Side-chain recognition between a nanobody and prephenate dehydratase

The target was a bacterial prephenate dehydratase.

Target sequence: MSSPPAELAQLTAIHTLGPTGTNCEAAARHYAASRGLSVEIVLHRTLEEGMARVLDDPRSALLGCVVYPDLHGLVFPYLDRMVLADQFLFDTFPMLLAAREPGVRPTRVASHPAPRALVPAGVEVVLATSNAAAARSCAAGEVDGCITTRPAAEANGLAILVDHGPVPMGFTIHAHRALARRAA

Starting nanobody, numbered sequentially along the chain: DVQLVESGGGLVQPGGSLRLSCAASGRTFSSYFFGWFRQAPGKAREFVVAIDTEGNTLDAVSLEGRFTISRDNAKNTVYLQINSLRPEDTAVYYCASIYEAFADDIDDDESYQYWGQGTLVTVSS

A model of the two together, with the target as the first chain:
Amino acid sequence: MSSPPAELAQLTAIHTLGPTGTNCEAAARHYAASRGLSVEIVLHRTLEEGMARVLDDPRSALLGCVVYPDLHGLVFPYLDRMVLADQFLFDTFPMLLAAREPGVRPTRVASHPAPRALVPAGVEVVLATSNAAAARSCAAGEVDGCITTRPAAEANGLAILVDHGPVPMGFTIHAHRALARRAA
Amino acid sequence: DVQLVESGGGLVQPGGSLRLSCAASGRTFSSYFFGWFRQAPGKAREFVVAIDTEGNTLDAVSLEGRFTISRDNAKNTVYLQINSLRPEDTAVYYCASIYEAFADDIDDDESYQYWGQGTLVTVSS
Repeated sequence: MSSPPAELAQLTAIHTLGPTGTNCEAAARHYAASRGLSVEIVLHRTLEEGMARVLDDPRSALLGCVVYPDLHGLVFPYLDRMVLADQFLFDTFPMLLAAREPGVRPTRVASHPAPRALVPAGVEVVLATSNAAAARSCAAGEVDGCITTRPAAEANGLAILVDHGPVPMGFTIHAHRALARRAA
Repeated sequence: DVQLVESGGGLVQPGGSLRLSCAASGRTFSSYFFGWFRQAPGKAREFVVAIDTEGNTLDAVSLEGRFTISRDNAKNTVYLQINSLRPEDTAVYYCASIYEAFADDIDDDESYQYWGQGTLVTVSS
């Protein structure tokens, strides 16, 4: 549980990992909304690129993710200027098993490689390049089920067979020490 | 931080074959997805093929299976085998990587975190 963000109310930007539509962007927008912050969300190819920008802008912060490789490398080199000012849990996009019709038992399921373990045992997996592509393949009749996200399933008019739910994930807010200090 | 260096590009005849290499430095090679992209003169960069952490591959349907990606985790190297080369395959070829936990849209270059400098393949008759 973090302190109220009054000391962070001066933020004008939050930098994080892109591209648009990712969990880091969603987490940043959630954080800003839940804390009443008026900030621009700036996306980068790596958190290292984002931190370089934050170091040059005292009214910006970096949103990190606890599973980011070598996150400690964004902390220890900058201890004299930066602090971990906040942290929170945010539910990443729910993963669904979906189909064109409710109540079916799919025999061929499209899935992006990362969530494919969610395909039921004994069912053929057809790899897709993205969660959205898996949903489109199912909607087009190329397969009879897919592992996908709720927005992708809804965009393709698919029925939800199993909701595996979101994966809670840890996110961090790294801010300049001067900005993160509490009022005396 | 991951650094990627492509090699093996050059001039080839139509119908020939070429193997490109991508040497990766840094830790956790085995936890990364890798992709090959290409950019022909005056065109947008396009997806060629990708490989996940378990060796499963996905390729661009329009390339008709002529491009095969492989990985050697012991050597921290990714390969692109290009067969039946055509003049339209002339392009700079890029190796790119993304950490498994952040991988989505593996055919979208905006998803990839680290990029090589590219290696030029020229197909001439």

Nothing was measured in a laboratory: the structures were predicted, and each effect was judged from the modelled interface.

The first mutant, E54Q/F102W, altered two loops of the starting nanobody, which served as the template. E54 in CDR2 had formed a salt bridge with target R116, while F102 in CDR3 had rested against target L17, C65, V67 and Y68. The pair was computed to be unfavorable and was dropped. No reliable binding pose emerged, and the lost charge, the larger ring or both could have been responsible.

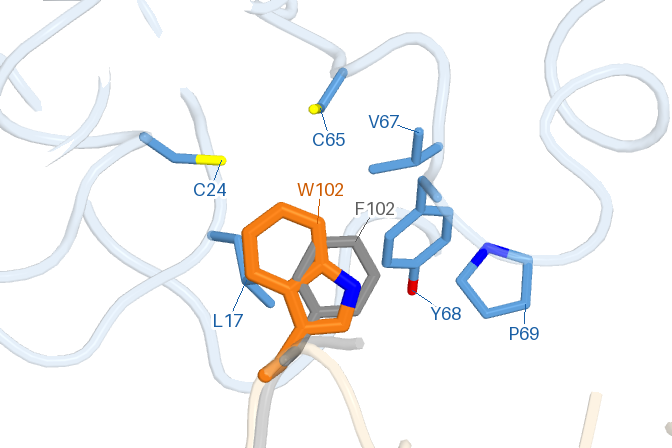
F102W, with the old side chain in gray, the new one in orange and target L17, C65, V67, Y68 and their neighbors in blue. Only one of the repeated predictions is pictured each time, with dashes for its possible hydrogen bonds; a bond that most other predictions lack is treated as absent in the text.

Y112I replaced a CDR3 tyrosine that only grazed target R45. This substitution was computed to be unfavorable, and the nanobody could not be placed with confidence. So faint a contact did not explain the result, although the tyrosine may have supported the shape of its own loop.

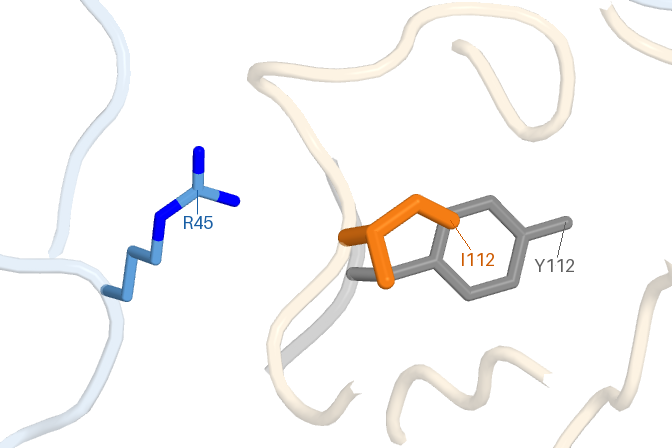
Y112I beside target R45.

F102W was next made alone, enlarging the ring that lay against target L17, C65, V67 and Y68. The computed effect was strongly unfavorable, again without a dependable pose. Tryptophan was thus enough to disrupt the modelled complex, perhaps because its indole was too large for this mostly nonpolar patch.

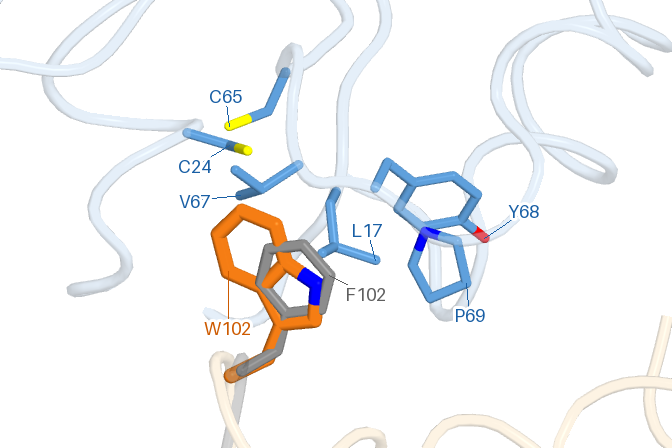
F102W among target L17, C24, C65, V67, Y68 and P69.

F102I offered the same patch a smaller, branched side chain. It was computed to be unfavorable and left the pose uncertain, so phenylalanine stayed. Together with the tryptophan result, this suggested that hydrophobic character was not sufficient and that the site suited the size and flat shape of a phenyl ring.

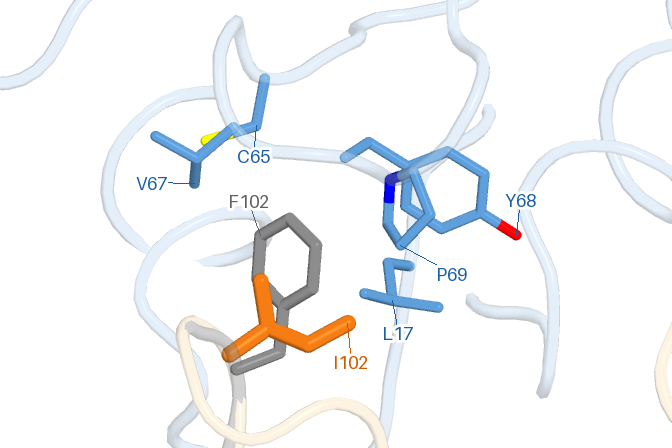
F102I among target L17, C65, V67, Y68 and P69.

N56D/D105K added a negative charge in CDR2, where N56 touched target L127, and reversed one in CDR3, where D105 touched target S130. The combination was computed to be favorable and became the template. Both contacts persisted, and D56 formed a salt bridge with target R116, while binder E54 gave up its own bridge and simply leaned on that arginine. Position 56 may have been better placed for the ion pair, but its share could not be separated from that of D105K.

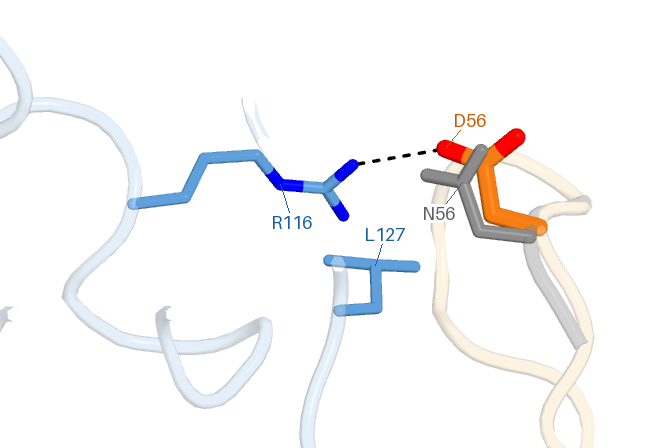
N56D beside target R116 and L127.

Y99R put arginine in place of a CDR3 tyrosine that lay against target P69. The mutant was computed to be strongly unfavorable, and no trustworthy pose was found. Aromatic rings often stack well on proline, and a flexible, charged chain was probably a poor replacement for that flat surface.

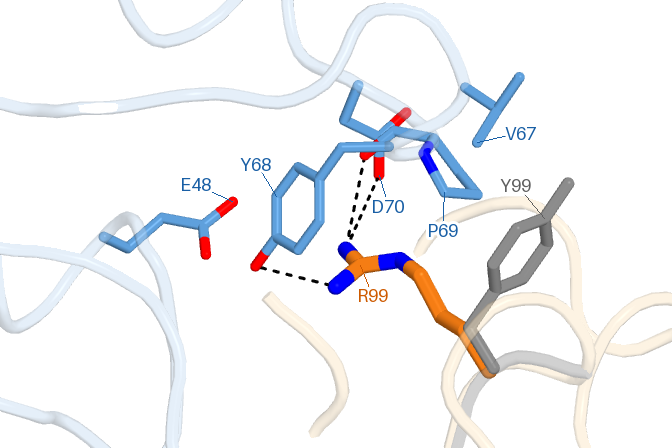
Y99R near target E48, V67, Y68, P69 and D70.

D104E lengthened an acidic CDR3 residue whose backbone was hydrogen-bonded to target H112. Computed to be favorable, it was carried into the template. The glutamate reached target T22 and N23, making hydrogen bonds to both the side chain and the backbone of N23. Binder A103 took over the backbone bond to H112, and R27 in CDR1 settled against target P69 and D70, although binder E54 and K105 lost touch with target R116 and S130, respectively. The extra methylene probably brought the carboxylate within range of partners that aspartate could not reach.

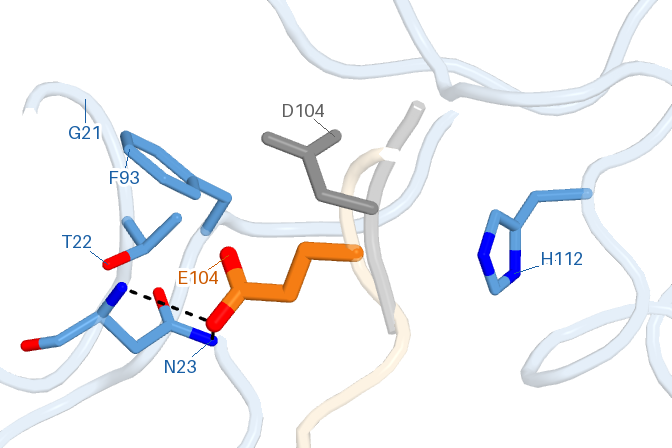
D104E with target G21, T22, N23, F93 and H112.

In D52M/I106V, the CDR2 aspartate had touched target P113 and paired with R116. The CDR3 isoleucine had contacted target H112, P113 and T129, sharing a backbone-to-backbone hydrogen bond with T129. The mutant was computed to be unfavorable. M52 kept the proline contact but could not form the salt bridge, and V106 retained only the interactions with T129. Contacts with target P19, T20 and N23 also thinned. Either the missing charge or the shorter hydrophobic side chain might have accounted for the decline.

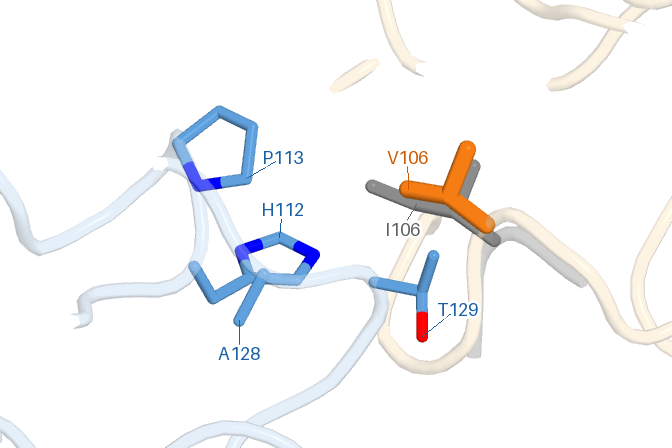
I106V with target H112, P113, A128 and T129.

A103V enlarged the CDR3 alanine whose backbone bonded to target H112. This small addition was computed to be strongly unfavorable. Valine hardly met the histidine, neighboring E104 lost its contact with target T22 and its bond to the N23 backbone, and binder R27 left target P69. The loop seemed to have little room for extra bulk here.

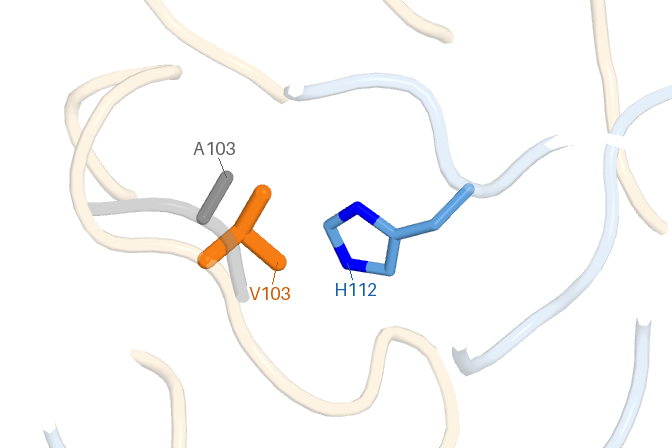
A103V beside target H112.

F33L removed a CDR1 aromatic ring that sat against target P113. The computed outcome was strongly unfavorable. Leucine made no consistent contact with the target, binder L58 also parted from P113, and packing on target D70 and N23 was lost. The broad face of phenylalanine probably both covered the proline and helped to seat the surrounding loops.

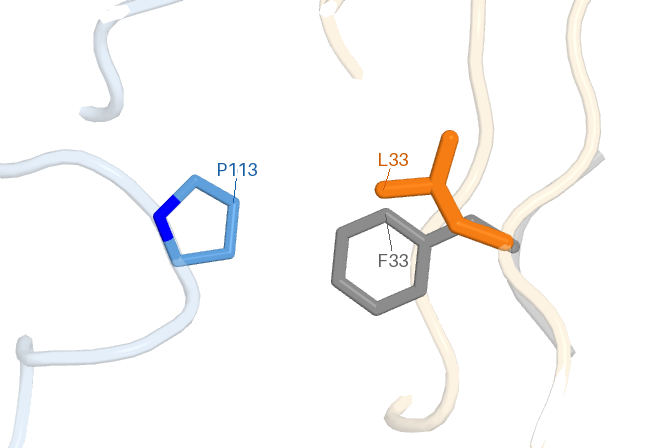
F33L beside target P113.

S111I introduced a larger, nonpolar side chain where a CDR3 serine touched target P19. It was computed to be about neutral, and the template kept serine. Isoleucine maintained the proline contact, while binder R27, L58 and K105 lost interactions with target D70, P113 and T20, respectively. Those interactions may have mattered little, or the larger side chain may have offset their loss.

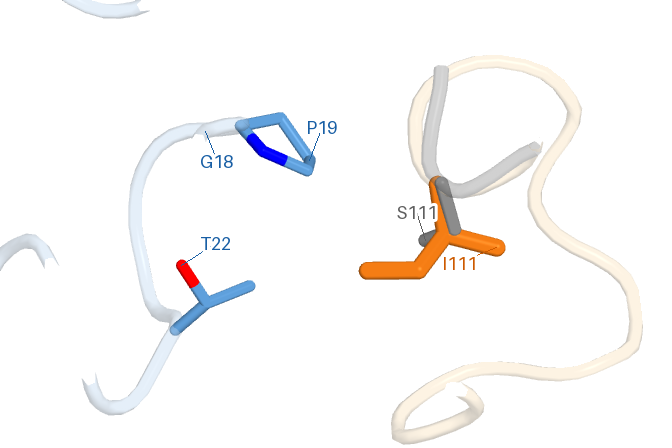
S111I near target G18, P19 and T22.

D107H exchanged a CDR3 aspartate that both touched target T129 and hydrogen-bonded to it. The substitution was computed to be strongly unfavorable. Histidine made the same kinds of interaction, so the contacts offered no explanation. The charge or compact size of aspartate may have been important to the loop.

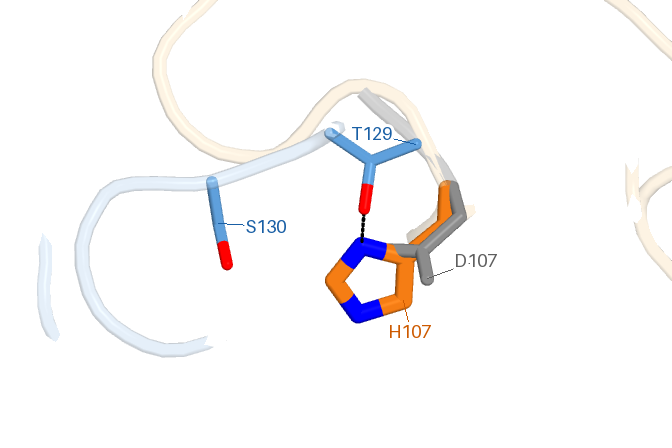
D107H beside target T129 and S130.

D52N removed the charge, with little change of shape, from the CDR2 residue that touched target P113 and paired with R116. This was computed to be strongly unfavorable. Asparagine still met the proline, but the salt bridge disappeared, as did the contact of binder R27 with target P69. Because the two side chains are so alike in size, the result pointed to the negative charge as the important feature.

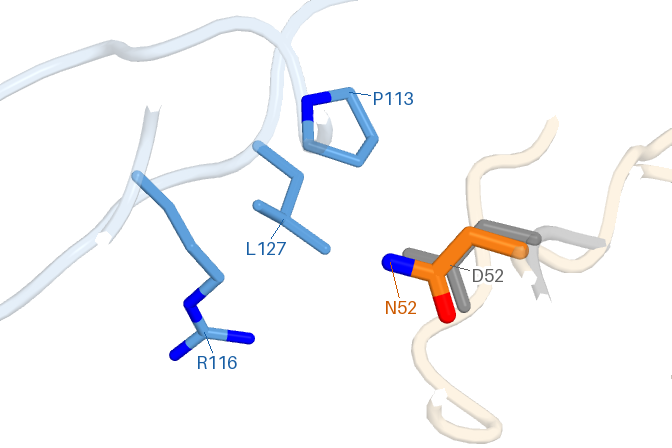
D52N with target P113, R116 and L127.

E104D/D107Y shortened the CDR3 glutamate that engaged target T22 and N23, and replaced the aspartate bonded to target T129 with tyrosine. Together they were computed to be strongly unfavorable, with no reliable pose. The first substitution undid an earlier predicted gain and the second altered a position that had not tolerated histidine, so both plausibly contributed.

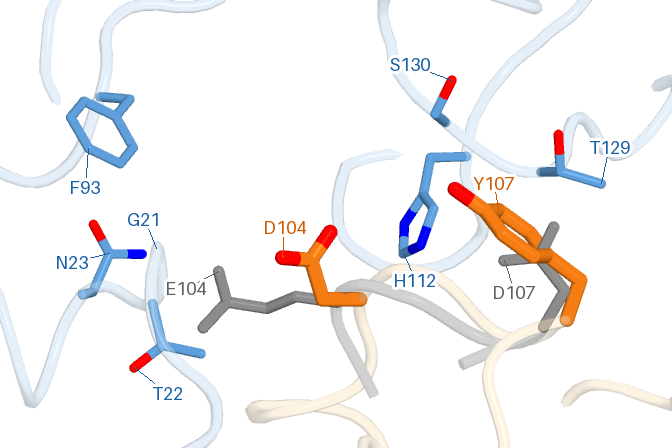
E104D/D107Y with target residues including T22, N23, H112, T129 and S130.

Q113M replaced a CDR3 glutamine lying against target T46 with a nonpolar residue of similar length. The change was computed to be favorable and joined the template. Methionine preserved that contact and also reached target L17, part of the patch occupied by binder F102. Its flexible thioether chain probably suited the edge of this hydrophobic surface better than an amide did.

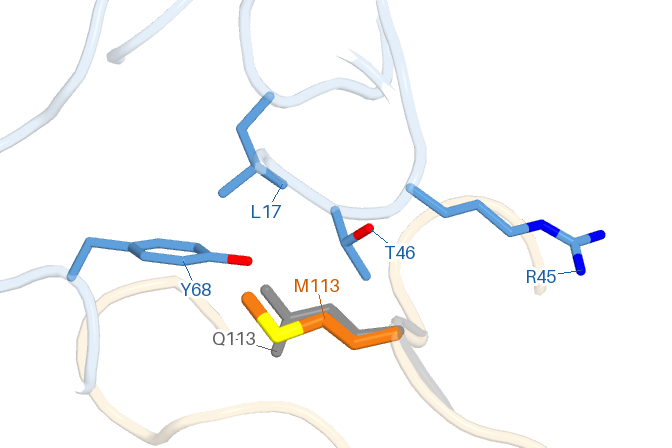
Q113M among target L17, R45, T46 and Y68.

D107E/Y114D lengthened the aspartate bonded to target T129 and put an acid in place of the CDR3 tyrosine resting on target T46. The computed effect was strongly unfavorable. E107 still touched T129 but lacked the hydrogen bond, and D114 found no lasting partner. Other contacts shifted, with gains at target T22, H112 and R116 and losses at P113 and A128. A misplaced carboxylate, the missing ring or both could have been the cause.

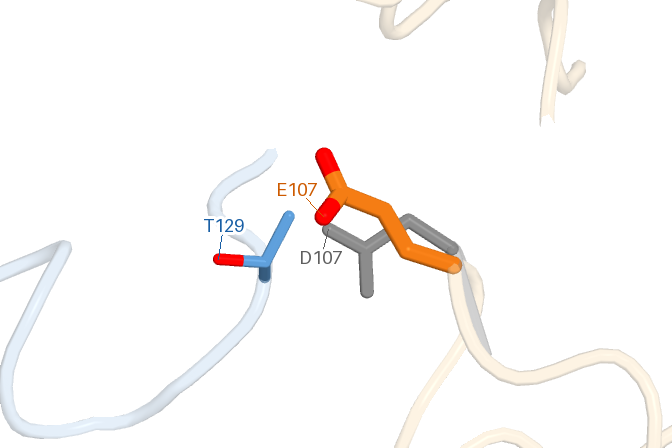
D107E beside target T129.

S111D placed a negative charge on the CDR3 residue that touched target P19. It was computed to be strongly unfavorable. Aspartate only brushed the proline, and binder E104 lost its hold on target T22 and the N23 backbone. The backbone bond to target H112 passed from binder A103 to E104, and M113 gained a contact with target Y68. Since isoleucine had been tolerated, charge was a likelier cause than size, perhaps because it lay beside a nonpolar ring in an already acidic loop.

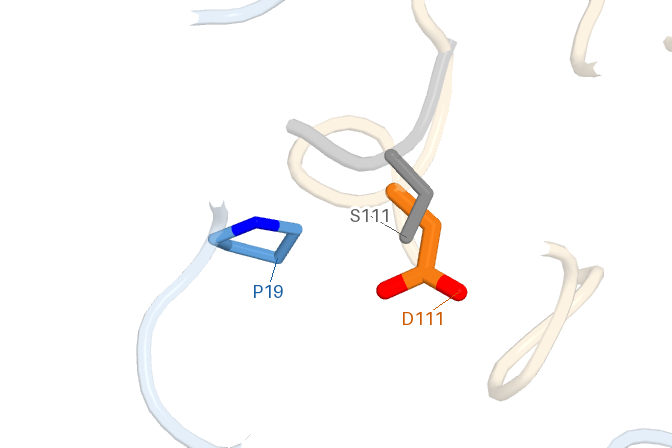
S111D beside target P19.

A103Y put a large aromatic side chain on the CDR3 residue whose backbone bonded to target H112. The mutant was computed to be strongly unfavorable. Tyrosine lay against the histidine and binder M113 reached target Y68, but the backbone bond was gone. Binder E104 also lost its bond to the target N23 backbone, and L58 withdrew from target P113 and A128. As with valine, added bulk appeared to displace the loop.

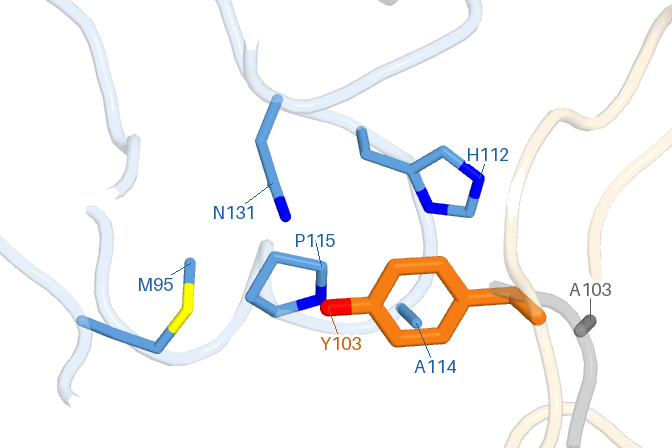
A103Y among target M95, H112, A114, P115 and N131.

The best design carried N56D/D104E/D105K/Q113M. It was computed to be far more favorable than the starting nanobody, and its interface was predicted with confidence.

Final sequence: DVQLVESGGGLVQPGGSLRLSCAASGRTFSSYFFGWFRQAPGKAREFVVAIDTEGDTLDAVSLEGRFTISRDNAKNTVYLQINSLRPEDTAVYYCASIYEAFAEKIDDDESYMYWGQGTLVTVSS

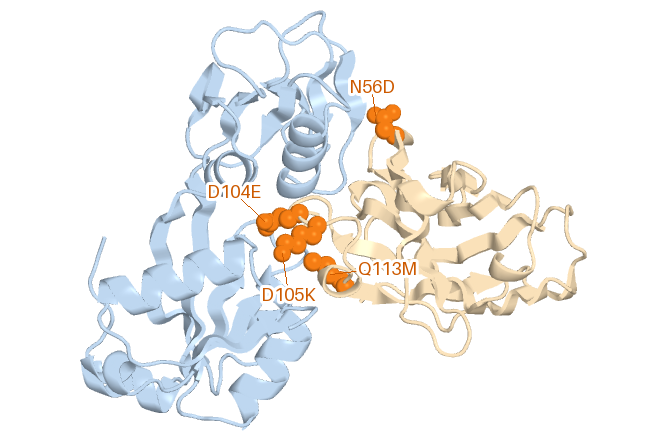
The final complex, with the target in pale blue, the nanobody in pale orange and the side chains that differ from the start as orange spheres.

The predictions favored closely fitted nonpolar side chains on the target's hydrophobic surfaces. These were phenylalanine at binder position 102 against target L17, C65, V67 and Y68, methionine at 113 against target L17 and T46, and the aromatic rings of binder F33 and Y99 against target P113 and P69, respectively. Among polar groups, they favored a negative charge at 52 facing target R116, the reach of glutamate at 104 toward target N23, and aspartate at 107 beside target T129. The support for binder D56, K105, I106 and Y114 was less direct, because those positions were changed only in pairs.

The same predictions argued against enlarging binder A103, neutralizing D52, placing an acid at 111, or exchanging the rings at 33, 99 and 102 for the other shapes tried. On the whole they favored modest substitutions that reached an additional partner while preserving the CDR3 backbone hydrogen bonds to target H112 and T129.